Engineer: The target is a DUF1540 domain-containing protein from Eubacteriales: MSTIQEEFFSGFCRTANETRTVACEYACGTDGSVELTEFGCDFEKCVNSSACLILAQAREHEKQG

The starting antibody Fv, numbered sequentially along each chain, is: VH: EVQLVESGGGLVQPGGSLKLSCAASGFTISNKYAHWVRQASGKGLEWVGRIYPKRYDYATAYAASMRGRLTISRDDSKNTAFLQMNSLKSDDTAMYYCVIEKAFIFYQWGQGTLVTVSS VL: DIVMTQSPLSLSVTPGEPASISCRSSQSLVASNGVSLVEWYLQKPGQSPQPLIYLASNRLSGVPDRFSGSGSGTDFTLKIIRVEAEDAGTYYCMQRINSPYTFGQGTRLEIK

Folding the sequences together gives this model.
Amino acid sequence: MSTIQEEFFSGFCRTANETRTVACEYACGTDGSVELTEFGCDFEKCVNSSACLILAQAREHEKQG
Amino acid sequence: EVQLVESGGGLVQPGGSLKLSCAASGFTISNKYAHWVRQASGKGLEWVGRIYPKRYDYATAYAASMRGRLTISRDDSKNTAFLQMNSLKSDDTAMYYCVIEKAFIFYQWGQGTLVTVSS
Amino acid sequence: DIVMTQSPLSLSVTPGEPASISCRSSQSLVASNGVSLVEWYLQKPGQSPQPLIYLASNRLSGVPDRFSGSGSGTDFTLKIIRVEAEDAGTYYCMQRINSPYTFGQGTRLEIK
């Protein structure tokens, strides 16, 4: 059974051309894992996702367990 | 083409029961939070409850006004969420909306199904 | 339960003029990282509600930039800098910090 962790990350968003804050949900396993399960950006299929400063922070928060 | 369609509303006597359905098409709800929100005629919005996806064991939460009389469930193989209502009272008369959460927002709303509780 | 109080409850605005709607909460809506968990919804006549603003100030994709949200803590404001006819409807604020999630009582916006 996973538990829920919420985090918020901010950075410059190239798609919006402004600083944005994104809510992120993580599922936390009993093995110490932390997996990103929701990235709360409403820009679907963002062309800048590979260079997204906010997504990079969200990914660095993950843990393998 | 993305739709949420509520069904199962209608006229029921006080003390009666109804089961509402919320069928999704054009997208999958199995990893999404599902909510029910109601609105009495000419009144504001009231959150009724929510069900988590499988990763959180389908855990539920309910507003105090209906606690003990509601059960929210889902069948992910049918892409459908449900609201079982029991011991209905006249002040439960309202439009009932199904809502699917996306990006932490009540993003996708159905058109609603009307429940009327009257003698 | 957190009580959300909107004012005014009704507003009539000439096209092109500004509108401002207040939402006040009975408790702080600030999450541990300083973000306020407030959303704004518009329900047009005969329609289901639609989201406009989340995290107090973030416009959803597709929402016109004449809409803005501001505030922190317990006091929040939705502003429309130049009202258009399509903005008519009832506006609701909602808190997302604690279950049960609660809405304000709504503000009906009419266009003169």
């Amino acid at each position: 059974m996973s538990t829920i962790q919420e985090e918020f990350f901010s950075g410059f968003c190239r798609t919006a051309n402004e600083t944005r804050t994104v809510a992120c949900e993580y599922a936390c396993g009993t093995d110490g894992s932390v997996e990103l399960t929701e990235f709360g950006c409403d820009f679907e299929k963002c062309v800048n996702s590979s260079a997204c400063l906010i997504l990079a922070q969200a990914r660095e928060h993950e843990k393998q367990g | 083409e993305v739709q949420l369609v509520e069904s199962g509303g209608g006229l029921v006597q006080p003390g009666g029961s109804l089961k509402l359905s919320c069928a999704a098409s054009g997208f999958t709800i199995s990893n999404k939070y599902a909510h029910w929100v109601r609105q009495a005629s000419g009144k504001g919005l009231e959150w009724v409850g929510r069900i988590y996806p499988k990763r959180y064991d389908y855990a539920t939460a309910y507003a105090a006004s209906m606690r003990g009389r509601l059960t929210i469930s889902r069948d992910d193989s049918k892409n459908t969420a449900f609201l079982q209502m029991n011991s209905l009272k006249s002040d439960d008369t309202a439009m009932y909306y199904c809502v699917i959460e996306k990006a932490f927002i009540f993003y996708q709303w159905g058109q609603g199904t009307l429940v009327t509780v009257s003698s | 339960d957190i009580v959300m109080t909107q004012s005014p409850l009704s507003l009539s605005v000439t096209p092109g003029e500004p509108a401002s709607i207040s939402c006040r909460s009975s408790q702080s809506l600030v999450a541990s990282n300083g973000v306020s968990l407030v959303e704004w919804y518009l329900q047009k006549p005969g329609q289901s509600p639609q989201p406009l603003i989340y995290l107090a100030s973030n416009r959803l994709s597709g929402v016109p930039d004449r809409f803005s949200g501001s505030g922190s803590g317990t006091d929040f404001t939705l502003k429309i800098i130049r009202v258009e006819a399509e903005d008519a409807g009832t506006y609701y604020c909602m808190q997302r910090i604690n279950s049960p999630y609660t809405f304000g009582q709504g503000t009906r916006l009419e266009i003169k």

Analyst: Every structure here, and every gain, loss or tie, is a computed estimate rather than a measurement.

Engineer: What does light-chain p.Asn58Gln do?

Analyst: Predicted binding is improved. In CDR-L2, Asn58 hydrogen-bonds to the backbone of target Thr21. Glutamine keeps that bond and also lies against target Arg20, so its extra reach probably helps, although a few heavy-chain contacts fade. This variant becomes the incumbent.

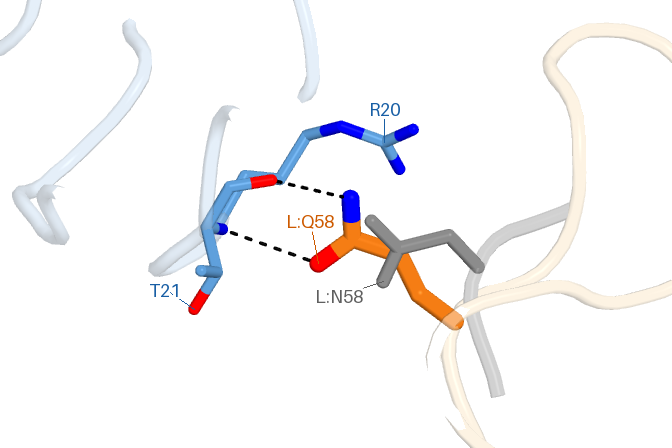
Light-chain p.Asn58Gln beside target Arg20 and Thr21, with the old side chain gray, the new one orange and target residues blue. The close-ups each come from a single predicted structure, whose polar contacts are dashed; some don't hold up in repeat predictions, and the text doesn't count them.

Engineer: How about heavy-chain p.Tyr52Phe/p.Tyr56Arg with light-chain p.Leu37Ala/p.Leu60Met?

Analyst: It ranks worse than the incumbent. In CDR-H2, Phe52 loses target Ile4, while Arg56 keeps Ile4 but gives up tyrosine's packing and hydrogen bond with target Glu25. In CDR-L1, Ala37 no longer reaches target Phe8. Met60 meets target Asp42 as leucine does. Any of these losses could be responsible.

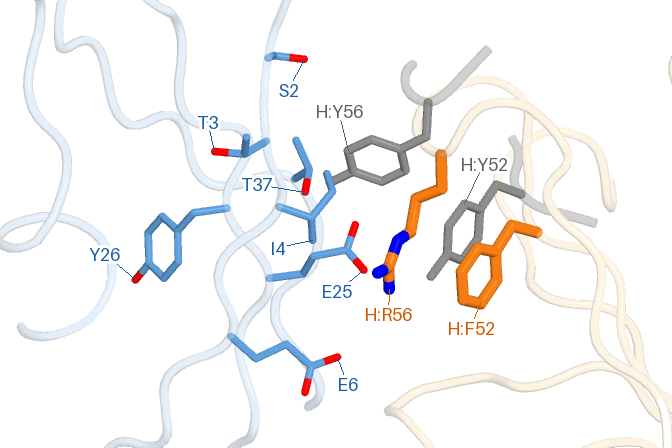
Heavy-chain p.Tyr52Phe/p.Tyr56Arg near target Ile4, Glu6 and Glu25.

Engineer: And light-chain p.Tyr54Trp/p.Ser61Gly?

Analyst: The modelled interaction gets weaker. Framework Tyr54 hydrogen-bonds to target Arg20 and Asp42. Tryptophan lacks the hydroxyl and instead rests against target Phe8, Val22 and Ala23. Gly61 keeps its own backbone bond to Asp42 but loses serine's bond to that residue's backbone and its contact with target Phe43. Trading polar bonds for bulk may be the cost.

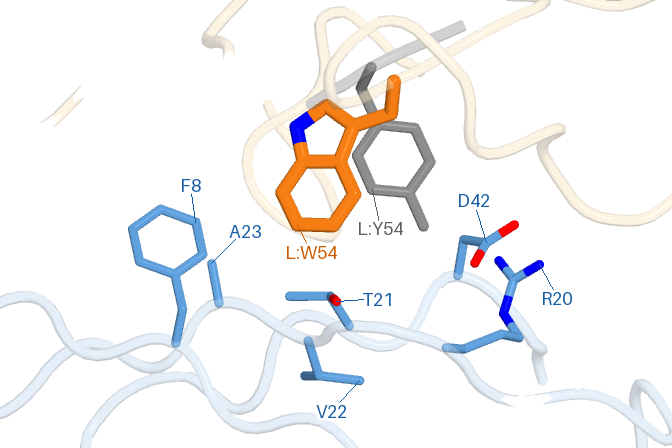
Light-chain p.Tyr54Trp among target Phe8, Arg20, Val22, Ala23 and Asp42.

Engineer: What happens with light-chain p.Asn33Trp/p.Gln58Asp/p.Leu60Asn/p.Ser61Arg?

Analyst: Predicted binding is greatly reduced, and the antibody cannot be placed reliably. The original residues touch target Phe8 from CDR-L1 and Arg20, Thr21, Asp42 and Phe43 from CDR-L2. A bulky ring or an added acid might disturb that arrangement, but there are no dependable new contacts to judge by.

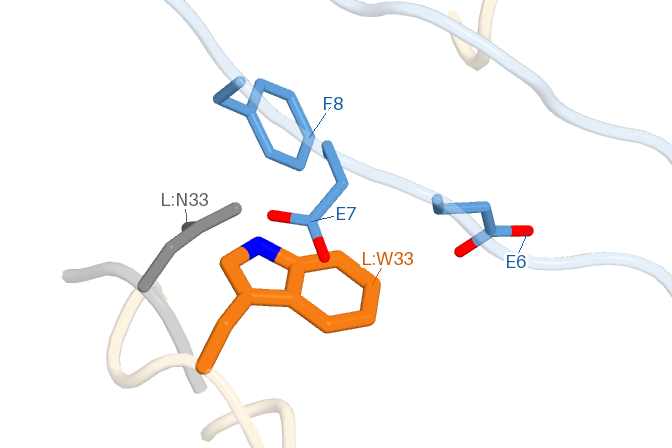
Light-chain p.Asn33Trp near target Glu6, Glu7 and Phe8.

Engineer: What about heavy-chain p.Ala103Asp/p.Phe104His, in CDR-H3?

Analyst: This ranks far worse, with no trustworthy arrangement of the complex. In the incumbent, Ala103 sits against target Gly40 and Asp42, and Phe104 spans target Ala23, Cys24, Glu25, Glu38 and Gly40. Aspartate plausibly meets repulsion there, and histidine offers a smaller, more polar ring.

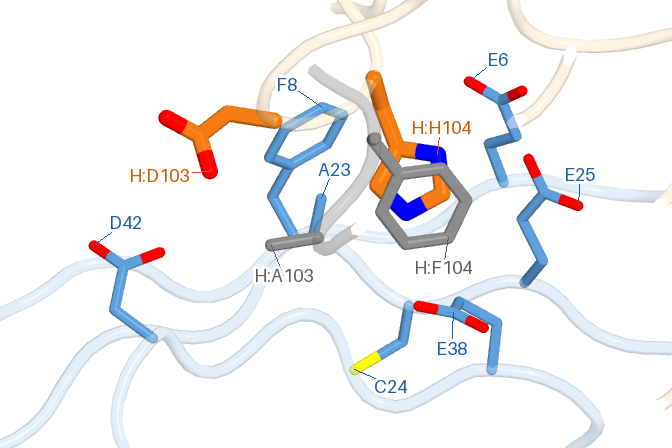
Heavy-chain p.Ala103Asp/p.Phe104His near target Ala23, Glu25, Glu38 and Asp42.

Engineer: Does heavy-chain p.Lys32Arg make a difference?

Analyst: Predicted binding is essentially unchanged. Lysine and arginine at this CDR-H1 position both only graze target Glu38. Small contact gains elsewhere bring no clear benefit, and the incumbent stays.

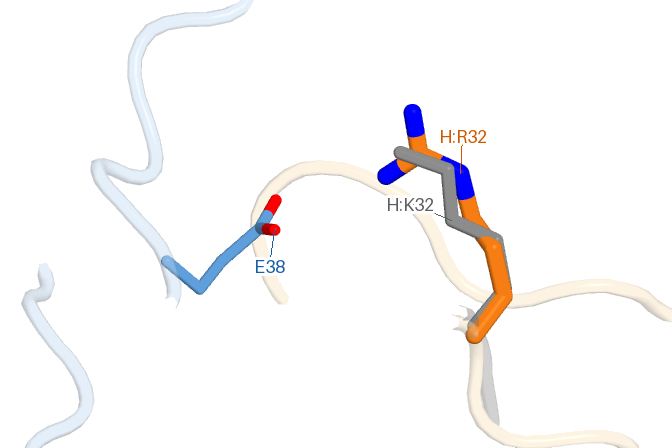
Heavy-chain p.Lys32Arg beside target Glu38.

Engineer: And heavy-chain p.Arg55Lys?

Analyst: That change is computed to be unfavorable. Lysine preserves this CDR-H2 residue's salt bridge with target Glu25 but loses contact with target Thr37. Arginine's broad, flat tip seems to supply something beyond charge.

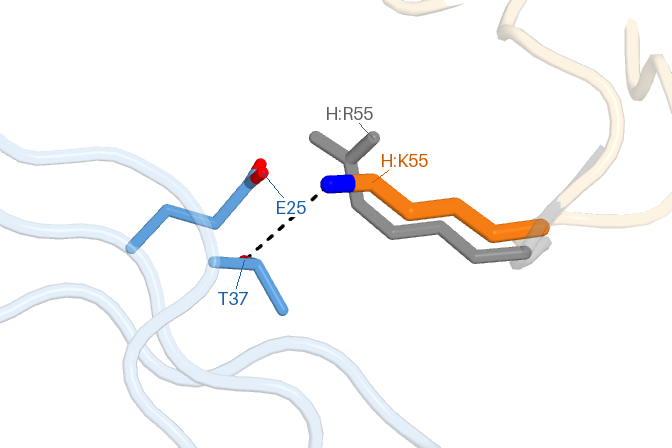
Heavy-chain p.Arg55Lys beside target Glu25 and Thr37.

Engineer: What does light-chain p.Ser61Arg do alone?

Analyst: It ranks level with the incumbent and is not adopted. Arginine keeps serine's hydrogen bonds with target Asp42 and its contact with Phe43, adding no salt bridge. By itself, then, it does not explain the large drop in the earlier variant containing it.

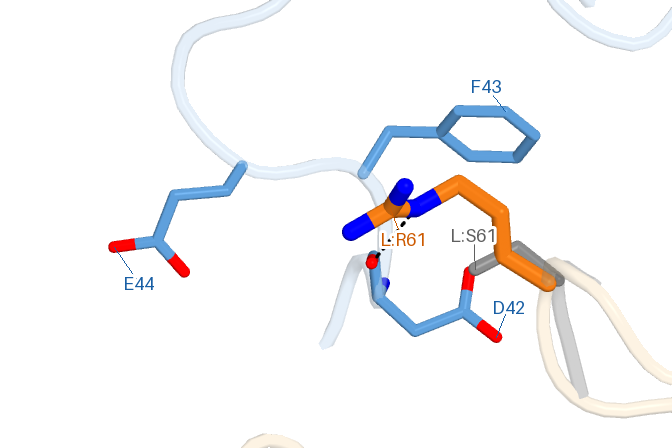
Light-chain p.Ser61Arg near target Asp42, Phe43 and Glu44.

Engineer: How does heavy-chain p.Phe104Asn with light-chain p.Leu37Ser fare?

Analyst: The pair is predicted to impair binding. Asn104 hydrogen-bonds to target Glu6 but retains only Ala23 from phenylalanine's broad footprint, and Ser37 lets go of target Phe8. A new polar bond apparently cannot repay the lost hydrophobic packing.

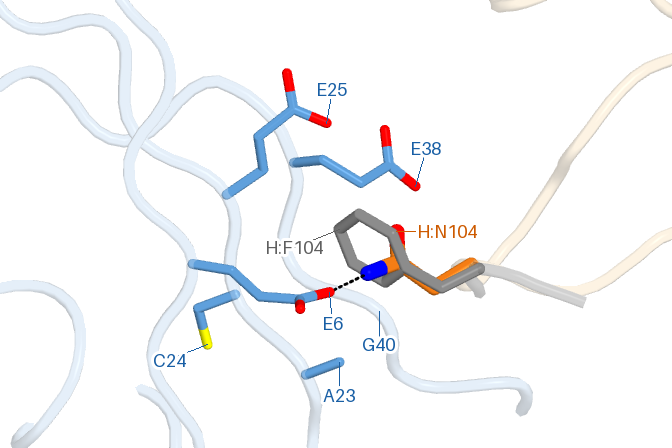
Heavy-chain p.Phe104Asn near target Glu6, Ala23, Glu25 and Glu38.

Engineer: What about heavy-chain p.Tyr52Phe with light-chain p.Leu55Ile?

Analyst: Predicted binding is reduced. Phe52 still touches target Ile4, and Ile55 in CDR-L2 still touches target Phe8 and Thr21, so the direct contacts do not explain it. Heavy-chain Phe104 shifts from target Glu38 and Gly40 toward Glu6, which may reflect an altered fit.

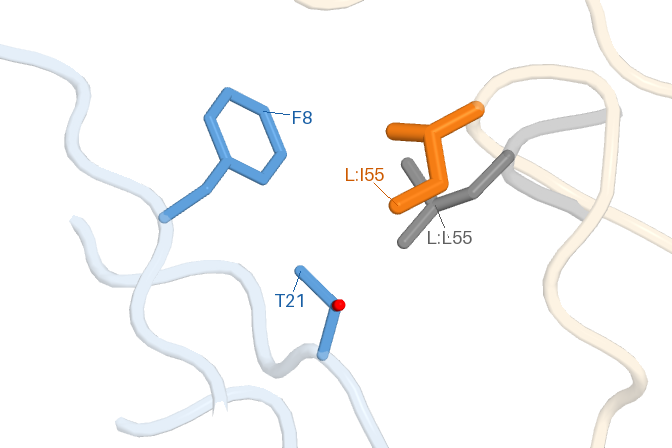
Light-chain p.Leu55Ile beside target Phe8 and Thr21.

Engineer: And light-chain p.Ser61Lys?

Analyst: The modelled interaction holds steady, as does the incumbent. Lysine loses serine's bond to the backbone of target Asp42, but its own backbone still bonds to that residue, and the Phe43 contact remains. Side-chain identity seems to matter little here.

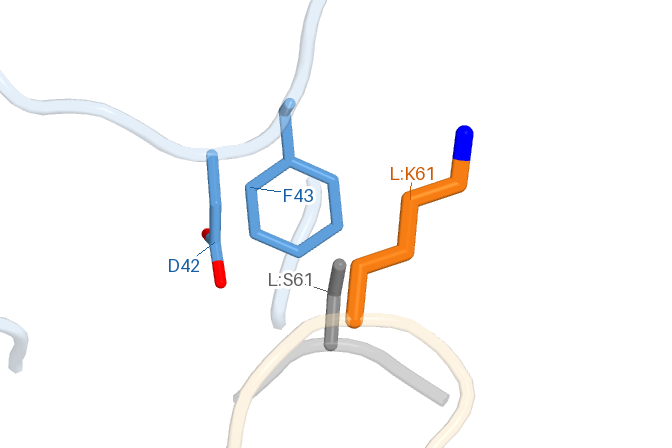
Light-chain p.Ser61Lys beside target Asp42 and Phe43.

Engineer: What comes of heavy-chain p.Lys32Arg with light-chain p.Ser32Lys/p.Asn33Lys/p.Leu60Arg?

Analyst: The modelled interaction gets stronger, making this the incumbent. Heavy-chain Arg32 now forms a salt bridge with target Glu38. In CDR-L1, where Ser32 has no lasting contact, Lys32 pairs with target Glu7, bonds to the Glu6 backbone and leans on Phe8. Lys33 swaps asparagine's packing against Phe8 for a bond to its backbone. Light-chain Arg60 turns leucine's contact with target Asp42 into a salt bridge, though light-chain Tyr54 loses its bond there. Matching these acids with positive charges probably helps, but the credit is shared, and heavy-chain Arg32 alone is neutral.

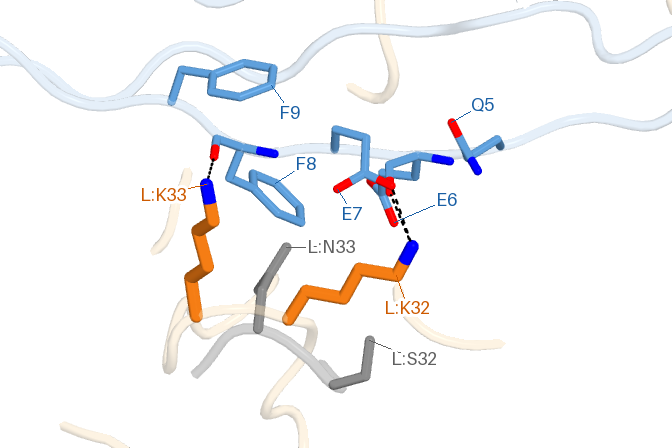
Light-chain p.Ser32Lys/p.Asn33Lys along target Glu6, Glu7 and Phe8.

Engineer: How about heavy-chain p.Tyr33Asn with light-chain p.Ser61Leu?

Analyst: It ranks about the same, so neither change is kept. Asn33 in CDR-H1 gives up tyrosine's hydrogen bond and packing with target Glu25. Leu61 keeps the backbone bond to target Asp42 and adds packing against Asp42 and Phe43, while heavy-chain Arg32 gains a salt bridge with target Glu44. Gains may offset losses, or Tyr33 may be dispensable.

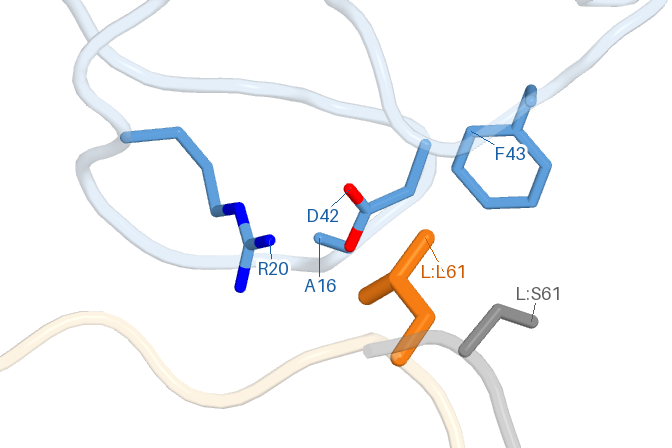
Light-chain p.Ser61Leu near target Arg20, Asp42 and Phe43.

Engineer: And heavy-chain p.Asn31Ser/p.Tyr52Trp?

Analyst: This pair is computed to be favorable and becomes the incumbent. Ser31 in CDR-H1 preserves asparagine's hydrogen bond to target Glu38, and Trp52, like tyrosine, rests on target Ile4. Elsewhere, heavy-chain Arg32 reaches target Glu44 and heavy-chain Ala103 meets target Ala23. The larger ring may cover Ile4 better, but neither change is isolated.

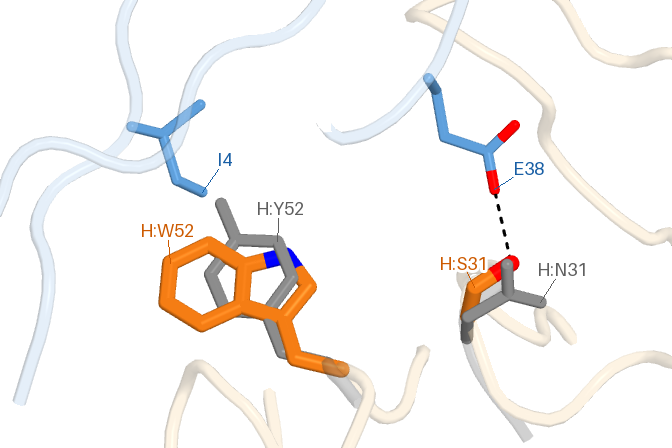
Heavy-chain p.Asn31Ser/p.Tyr52Trp beside target Ile4 and Glu38.

Engineer: What about heavy-chain p.Tyr33Asn/p.Trp52Leu with light-chain p.Lys32Tyr/p.Gln58Asp?

Analyst: It ranks far worse, and the complex is too uncertain to show contacts. The changes remove the rings facing target Glu25 and Ile4, the charge paired with Glu7, and the amide bonded to the Thr21 backbone. Both variants carrying light-chain Asp58 drop sharply, which makes it a suspect, though it never appears alone.

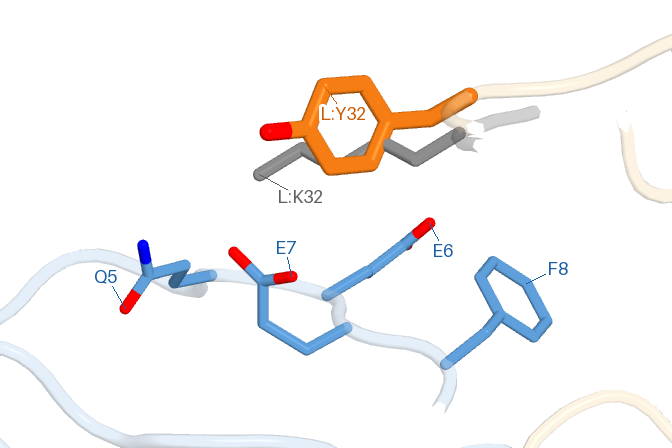
Light-chain p.Lys32Tyr near target Glu6, Glu7 and Phe8.

Engineer: And heavy-chain p.Tyr33Arg with light-chain p.Lys32Ser/p.Gln58Asn/p.Arg60Ala?

Analyst: Predicted binding is sharply reduced. Arg33 replaces tyrosine's contacts with target Glu25 by a salt bridge, but Ser32 and Ala60 give up those with target Glu7 and Asp42, leaving only glancing contacts. Asn58 keeps target Arg20 and the Thr21 backbone bond but no longer packs against Thr21. The lost light-chain charges probably outweigh the new one.

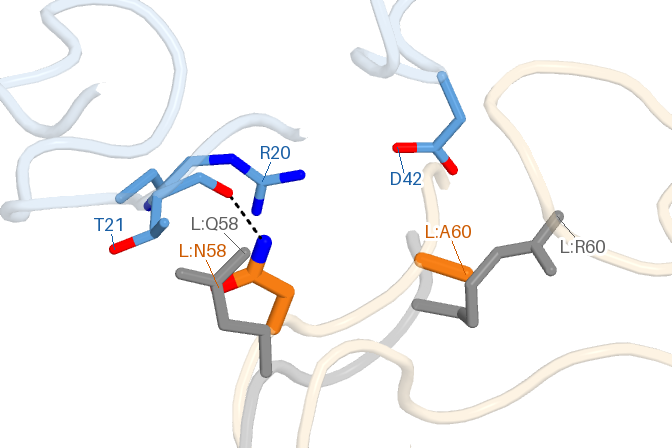
Light-chain p.Gln58Asn/p.Arg60Ala near target Arg20, Thr21 and Asp42.

Engineer: Which design comes out best overall?

Analyst: The incumbent, which ranks far better than the start and has a confidently predicted interface. It carries heavy-chain p.Asn31Ser/p.Lys32Arg/p.Tyr52Trp and light-chain p.Ser32Lys/p.Asn33Lys/p.Asn58Gln/p.Leu60Arg.

Its sequence is: VH: EVQLVESGGGLVQPGGSLKLSCAASGFTISSRYAHWVRQASGKGLEWVGRIWPKRYDYATAYAASMRGRLTISRDDSKNTAFLQMNSLKSDDTAMYYCVIEKAFIFYQWGQGTLVTVSS VL: DIVMTQSPLSLSVTPGEPASISCRSSQSLVAKKGVSLVEWYLQKPGQSPQPLIYLASQRRSGVPDRFSGSGSGTDFTLKIIRVEAEDAGTYYCMQRINSPYTFGQGTRLEIK

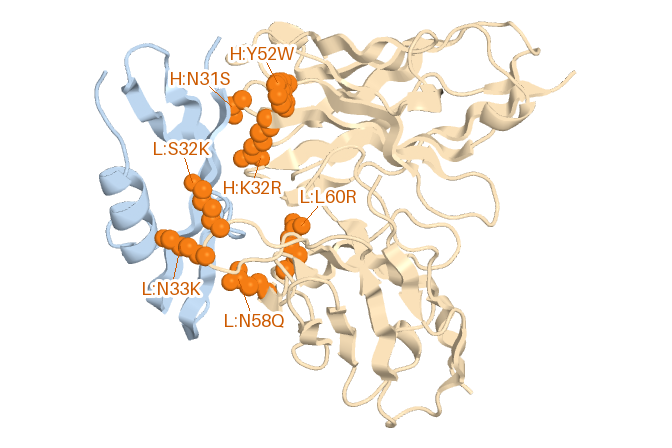
The whole final complex, with the target pale blue, the binder pale orange and side chains that differ from the start as orange spheres.

Engineer: So what does this target want from a binder?

Analyst: The predictions favor positive side chains placed to reach its acids: heavy-chain Arg32 at Glu38 and Glu44, heavy-chain Lys102 at Glu44, light-chain Lys32 at Glu7 and light-chain Arg60 at Asp42. At Glu25, heavy-chain Arg55 is preferred to lysine. Charge without a partner, as at the tolerant light-chain position 61, brings no predicted gain.

They also favor hydrophobic cover, with heavy-chain Trp52, Tyr56 and Phe104 around target Ile4 and light-chain Leu37 against target Phe8. Beside target Arg20 and Thr21, light-chain Gln58 and Tyr54 supply hydrogen bonds.

The changes to avoid, judging mostly from combined variants, are aspartate at heavy-chain 103 or light-chain 58, smaller residues at heavy-chain 104 or light-chain 37, and removal of the light-chain charges that pair with target Glu7 and Asp42.